The target is a TetR family transcriptional regulator from Paucidesulfovibrio.

Target sequence: MRTKIMDGARMLFREKGYSNVTMRAIGRRVGCSAAAIYRHFRNKREIMDALRHEGFERLVEIVQFEMVSTDPVQRLVEFGRGYVRFALAHPDAFALMYDLAGQGPEELMDYESEPMEGYAFFTNLVQEAVQSGKLGDVDQETLRFSLWSTVHGLSCLVNSGRLKIVHGSVDELELLDRMLRWVVHSDRS

Starting binder sequence: MTKEEVRELFAEAFREQVGNVYFFARLNPGVSDKTVRRAVSVLRRSISALEEESLEEIEREERRR

Predicted structure:
């Protein structure tokens, strides 16, 4: 039941937007009462938070399958490839993971105080690459921040279909690999 | 897709991703303004390089016709 509720809610949030979805609408989509939903989730926000958490778990799984190298710098490149592949494979989950709907300033503070598993995963990868010495004297915080932001932006461009010239080919992966290497090597000081 | 449409796509993408940089900065309150500006610079170079690859591909296809 929990999985069915999450799947129905995910589709409705993407179709109608978070603000336009009610617990009753989710119940109608899934074929259960709103009361049945409340046995699993306290409110609509809790469903969205569960969807975001599920999305980050799937992201980590896909990225880990892409990471075959023992070279910490190459692992950063592999992280970026896995991130983009996740975005392509799960566009609805990707979109919902970064949707700020239902988040006010107080909720953003809760987000900051509750560490996400995917964030810790990325932080460790960057730390390993910096500590390897292969990137020279690079600021770990700047690399972490730049890498995550850049890979996310590339994923959005790919998912929007705006890069159809390079979609679904070896050329797409080669272009992304070049871009990821630029990100990894560009913050040298 | 025309070259101008490609340029507009990447300009819009850059503006959107600058917003993402500031969103992530809010999640990391210890991050300096210098670090944020550095991240924007890295992002601009990355997006520009991808834009150039896309424009070159359009030119190659136009010459094949």
């Amino acid at each position: 039941m929990r999985t069915k509720i999450m799947d129905g809610a995910r589709m409705l949030f993407r179709e109608k937007g978070y603000s336009n979805v009610t617990m009753r609408a989710i119940g109608r989509r899934v074929g259960c009462s709103a009361a049945a939903i409340y046995r699993h989730f306290r409110n609509k926000r809790e469903i969205m938070d569960a969807l975001r958490h599920e999305g980050f778990e799937r992201l980590v799984e896909i990225v880990q399958f892409e990471m075959v190298s023992t070279d910490p710098v190459q692992r950063l490149v592999e992280f970026g490839r896995g991130y983009v592949r996740f975005a392509l494979a799960h566009p609805d989950a990707f979109a919902l993971m970064y949707d700020l709907a239902g988040q006010g300033p107080e909720e953003l503070m809760d987000y900051e105080s509750e560490p996400m598993e995917g964030y810790a995963f990325f932080t460790n990868l960057v730390q390993e690459a910096v500590q390897s010495g292969k990137l020279g004297d690079v600021d770990q915080e700047t690399l972490r921040f730049s890498l995550w932001s850049t890979v996310h932006g590339l994923s959005c461009l790919v998912n929007s279909g705006r890069l159809k010239i390079v979609h679904g080919s070896v050329d797409e992966l080669e272009l992304l690999d070049r871009m990821l290497r630029w990100v990894v090597h560009s913050d040298r000081s | 897709m025309t070259k101008e449409e490609v340029r507009e796509l990447f300009a819009e993408a850059f503006r959107e991703q600058v917003g993402n940089v500031y969103f992530f900065a809010r999640l990391n309150p210890g991050v300096s303004d210098k670090t944020v500006r550095r991240a924007v610079s890295v992002l601009r170079r990355s997006i520009s390089a991808l834009e150039e690859e896309s424009l070159e591909e359009i030119e190659r296809e136009e010459r094949r016709r």

Every structure and every effect on binding described here comes from computation, not experiment.

The first step is L9V/A25E/T35N, and its predicted outcome for engagement of the target is a loss. The binder's first helix gets a smaller hydrophobic residue and a negative charge, and its second exchanges one polar side chain for another. Neither version has a reliable placement on the target, so contacts cannot explain the loss. The starting binder remains the best design so far.

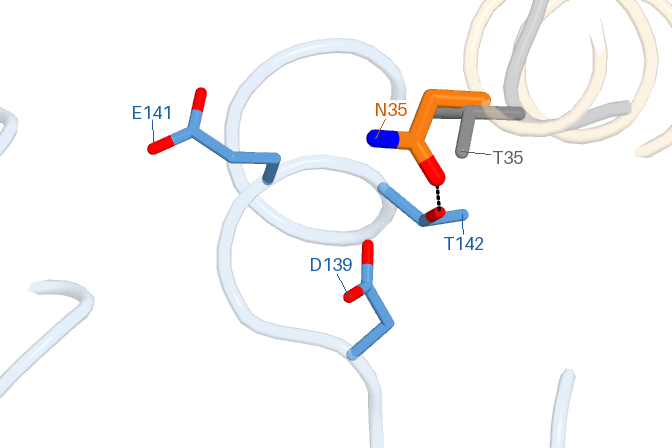
T35N near target D139, E141 and T142, with the old side chain in gray, the new one in orange and target residues in blue. Throughout, dashed lines are the polar contacts of just the one model drawn; some don't hold up in repeat predictions, and the text doesn't count them.

On a quick pass, L27V seems binding-neutral in the prediction. Valine is shorter than leucine and generally less comfortable in a helix, here the first. The binding position is uncertain with either residue, and leucine stays.

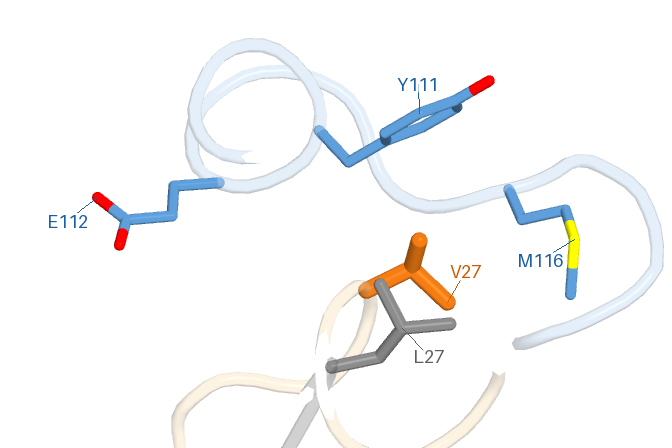
L27V near target Y111, E112 and M116.

Introduced into the binder, L43K gives a predicted affinity that is compromised. This second-helix swap replaces a hydrocarbon side chain with a charged one, which is costly to bury. That may be the reason, but there are no dependable contacts to confirm it. The swap is dropped.

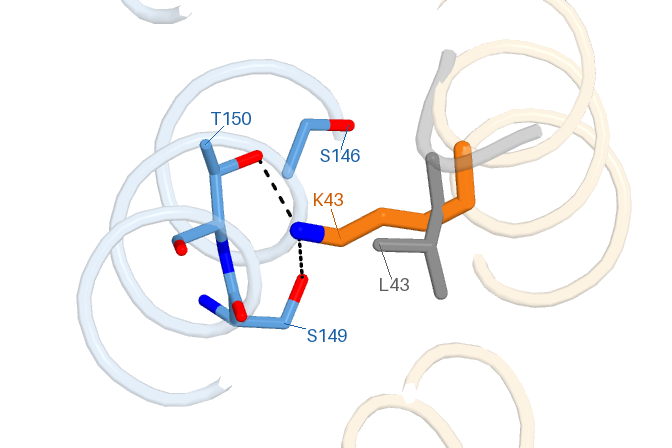
L43K near target S146, S149 and T150.

When introduced into this binder, F24R/L27F/L50V is predicted to impair binding. The first helix loses an aromatic ring to a positive charge and gains a ring a turn later, while the second loses some hydrophobic bulk. The complex is too poorly defined to single out a cause, and none of the swaps is kept.

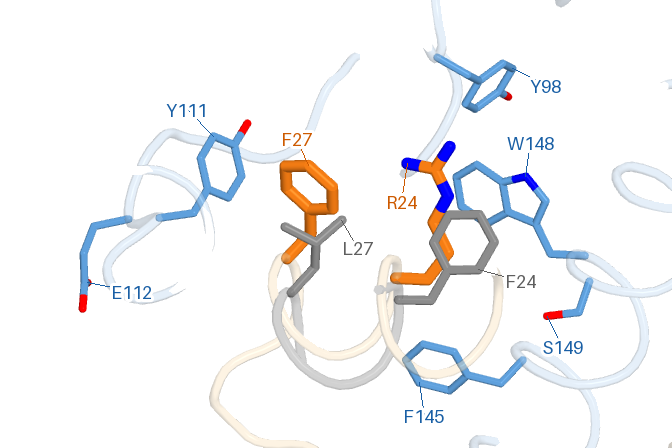
F24R/L27F near target Y98, Y111, F145 and W148.

The computed outcome of R38H/L50F is essentially no change. Both swaps put rings on the second helix, and histidine gives up most of arginine's charge. The binder still finds no convincing site, so the starting sequence stands.

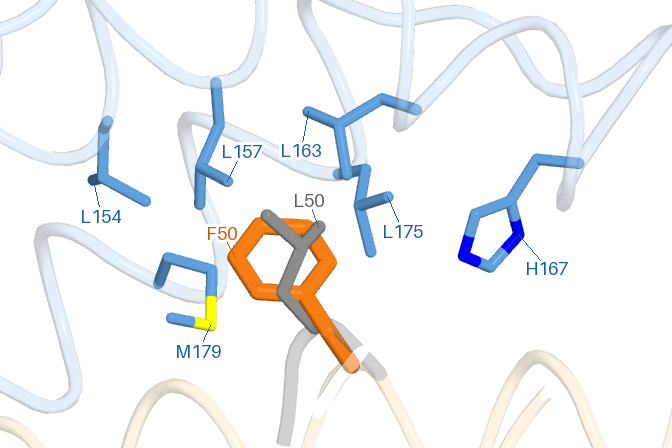
L50F near target L154, L157, L175 and M179.

R38K/S54W looks binding-neutral in the model. Lysine preserves a positive charge on the second helix, and tryptophan adds a large aromatic surface. Such a surface generally helps only if it has something to lie against, and no trustworthy arrangement emerges. Both swaps are set aside.

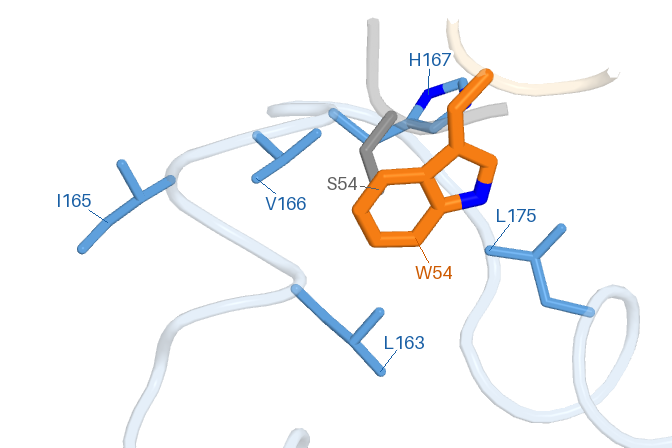
S54W near target L163, I165, V166 and H167.

With E16K/L27M/I47V, the expected affinity is roughly conserved. The swaps reverse a charge and add a flexible side chain in the first helix, and trim a methyl group from the second. None is carried forward. Because the binder's placement is unresolved, this says little about what these positions tolerate in a well-formed interface.

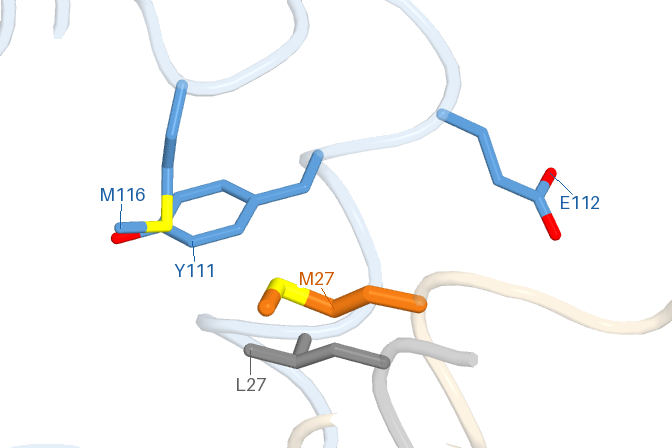
L27M near target Y111, E112 and M116.

A13V/R26N/E53F has no appreciable effect on predicted binding. It removes a charge from each helix and adds hydrophobic surface at binder positions 13 and 53. Greater hydrophobicity does not settle the binder onto the target here, and the best design so far is unchanged.

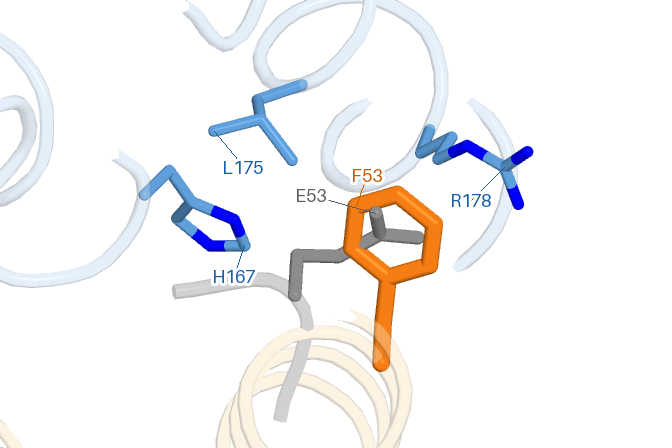
E53F near target H167, L175 and R178.

For R38H alone, the modelled outcome is little change. Taken with the earlier pair, this suggests that the second-helix histidine was not masking an effect of L50F. Contacts remain indeterminate, and arginine is retained.

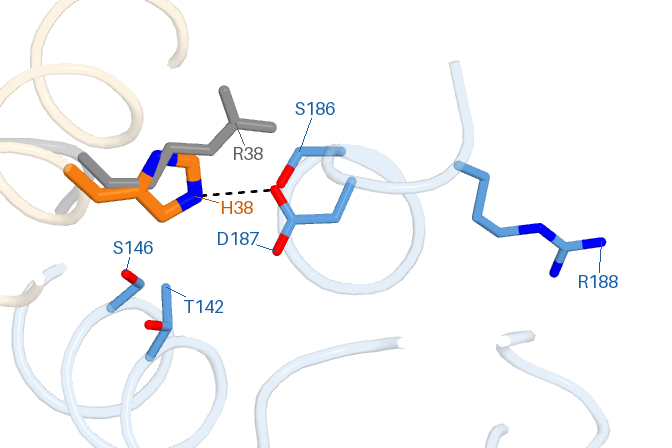
R38H near target T142, S146 and D187.

F10P/V42A/I47T seems to hurt binding in the prediction. Proline lacks the backbone NH needed for helical hydrogen bonding and may disturb the first helix, while the other swaps strip hydrophobic surface from the second. Any of these could contribute, and the uncertain complex cannot distinguish them. All are discarded.

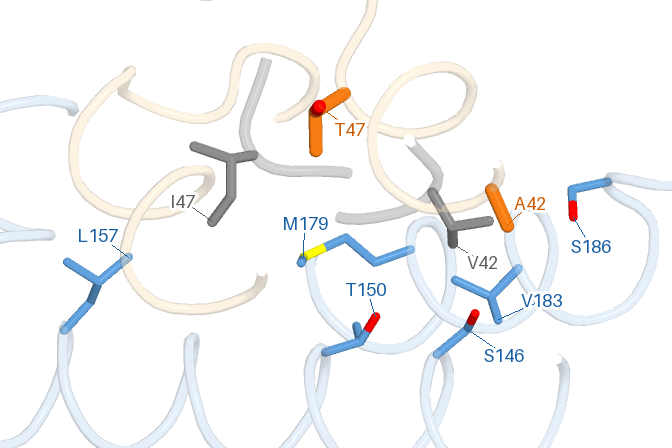
V42A/I47T near target S146, T150, M179 and V183.

E53H gives a computed affinity close to that of the best design so far. Like the earlier phenylalanine, histidine removes a negative charge from the second helix without producing a credible binding mode. Glutamate stays.

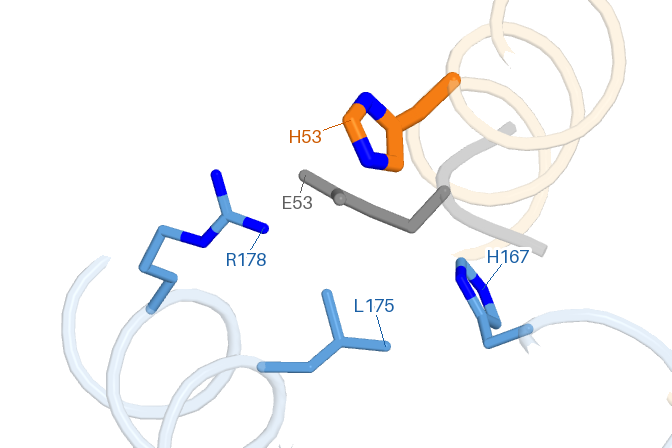
E53H near target H167, L175 and R178.

R26A/V31I/V40L leaves predicted binding about where it was. It shortens a first-helix side chain and slightly enlarges hydrophobic residues in the connecting loop and second helix. There are still no firm contacts to interpret, and the swaps are not adopted.

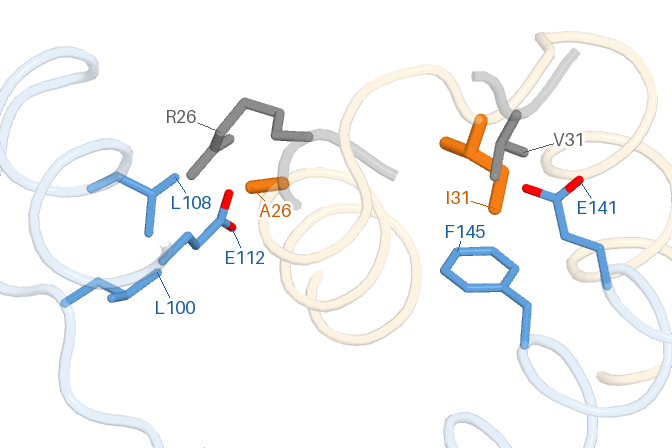
R26A/V31I near target L100, L108, E141 and F145.

The predicted outcome of Q17I/N20S/T35V is an improvement. The previously unplaced binder now has a defined interface. On its first helix, I17 rests against target G153 and L154, while S20 lies against target S149 and H152 and hydrogen bonds to the backbone of G153. On the second helix, V35 contacts target E141.

Glycine has no side chain, so it lets a neighboring helix come close. A hydrophobic isoleucine and a small serine plausibly suit that approach better than two polar amides. The swaps arrive together, so none can take sole credit, and all enter the best design so far.

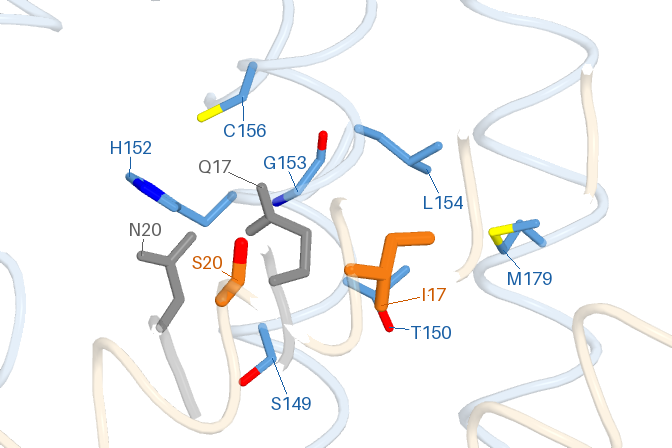
Q17I/N20S near target S149, H152, G153 and L154.

In the model, E5Q/E8I seems to help binding by a large margin. Neither first-helix glutamate had a consistent contact with the target. Afterward, Q5 only grazes target V166 and I8 has no persistent partner, so the contacts do not account for the gain. Removing two negative charges might ease repulsion, either within the helix or with the target. Both swaps are carried forward.

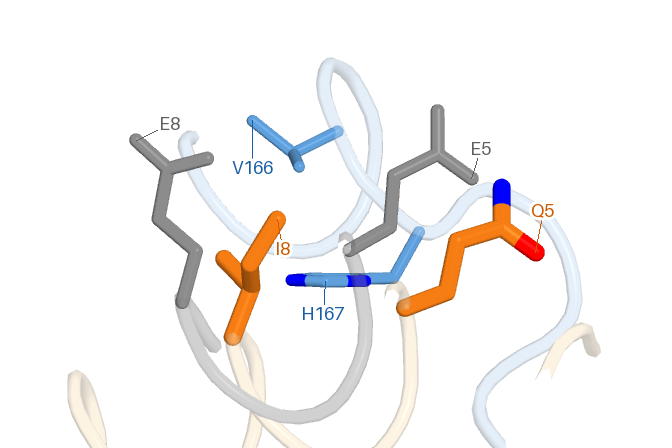
E5Q/E8I near target V166 and H167.

E16A/I17L/R38Q gives a reduced predicted affinity. Binder E16 had contacted target G153 and L157 and formed a salt bridge with R162, whereas alanine reaches only G153. Leucine at binder position 17 keeps target T150 and G153, trading S149 for L154 and M179. Binder Q38 stays against target T142 and adds a hydrogen bond to it.

Elsewhere, binder L27 and V42 lose touch with target Y111 and D187, respectively, and binder S46 loses its hydrogen bond to target S186. The broken salt bridge is a plausible cause of the decline, though it is not tested alone. The swaps are dropped.

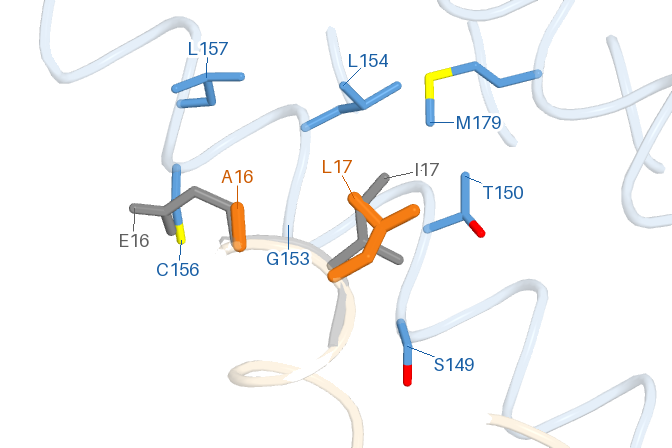
E16A/I17L near target T150, G153, L157 and M179.

I17M/R45K/S54A has no clear effect on modelled binding. Methionine meets the same target residues as the preceding leucine, hinting that the previous loss arose from the other swaps. On the second helix, R45 and S54 give up only glancing contacts, the former with target S186 and D187 and the latter with R178.

Binder Q5 gains a hydrogen bond to the backbone of target V166, and binder A39 meets target F145 and S146, but binder S46 parts from target V183. These shifts may offset one another. The best design so far stands.

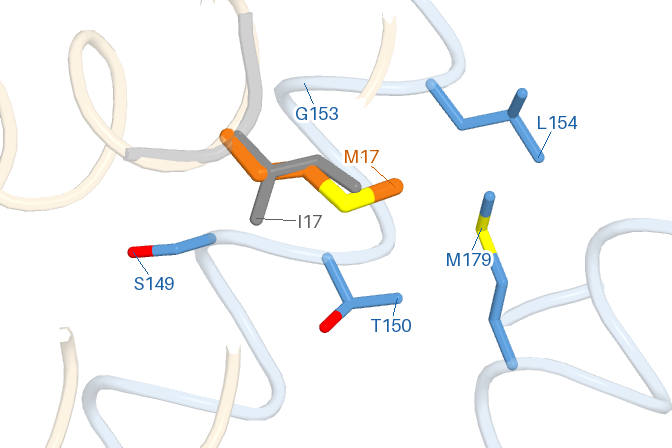
I17M near target T150, G153, L154 and M179.

The computed outcome of S46M is an improvement. This second-helix serine touched target W182 and V183 and hydrogen bonded to S186 and the backbone of W182. Methionine gives up both bonds but keeps the W182 and V183 contacts and reaches M179. Binder R45 also settles against target W182, while binder I17, V42 and I47 lose contact with target S149, D187 and M179, respectively.

This single swap is responsible for the gain, and it is kept. The likely lesson is that covering a hydrophobic patch with a flexible, nonpolar side chain can be worth more than hydrogen bonds at its edge.

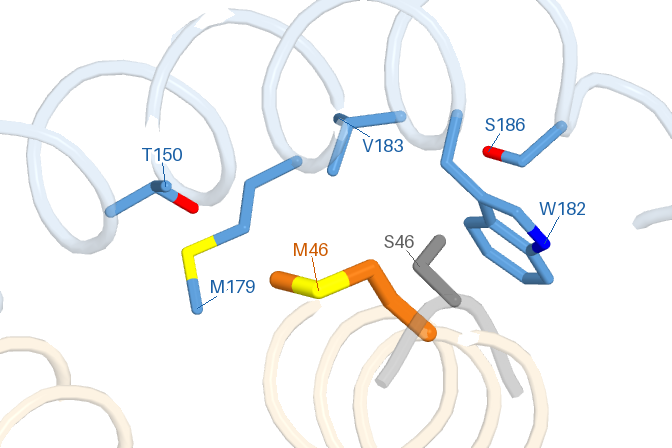
S46M near target M179, W182, V183 and S186.

The best design overall carries E5Q/E8I/Q17I/N20S/T35V/S46M. Its predicted binding is far better than the starting binder's, and its modelled interface is well defined.

Final binder sequence: MTKEQVRILFAEAFREIVGSVYFFARLNPGVSDKVVRRAVSVLRRMISALEEESLEEIEREERRR

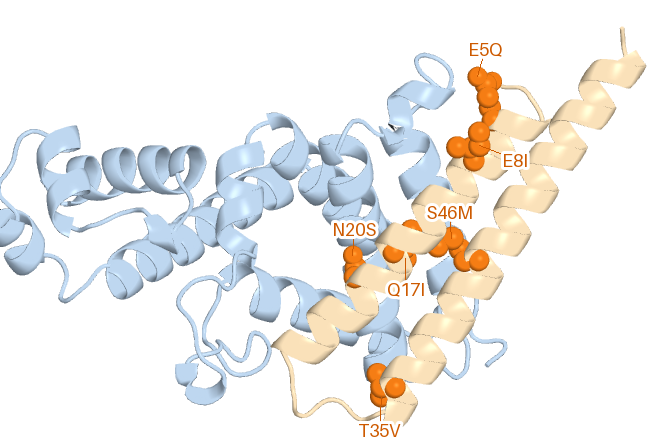
The final complex, with the target in pale blue, the binder in pale orange and side chains that differ from the start as orange spheres.

The predictions favor a binder that lays two helices on a largely helical, hydrophobic surface of the target. Near target G153, they favor a hydrophobic residue at binder position 17 and a small hydrogen-bonding one at 20, introduced together with valine at 35. Position 46 does better with methionine than serine against target M179, W182 and V183. Uncharged residues at 5 and 8 are favored as a pair, and in the final model they touch target V166 and I165.

Inherited residues complete the modelled interface. Binder F24 sits among target Y98, Y119, F145, W148 and H152, supported by binder F23 and L27 against target L100. Binder L9 and F10 cover target L175, and binder L50 meets target M179. Complementary charges pair binder E12 and E16 with target R162, binder R38 with target D139, and binder E53 with target R178.

The clearest swap to avoid is lysine at binder position 43, where leucine ends up against target S146. With less certainty, because these swaps came in groups, the predictions also discourage a charge at 24, a helix-breaking proline at 10 and removal of the glutamate at 16.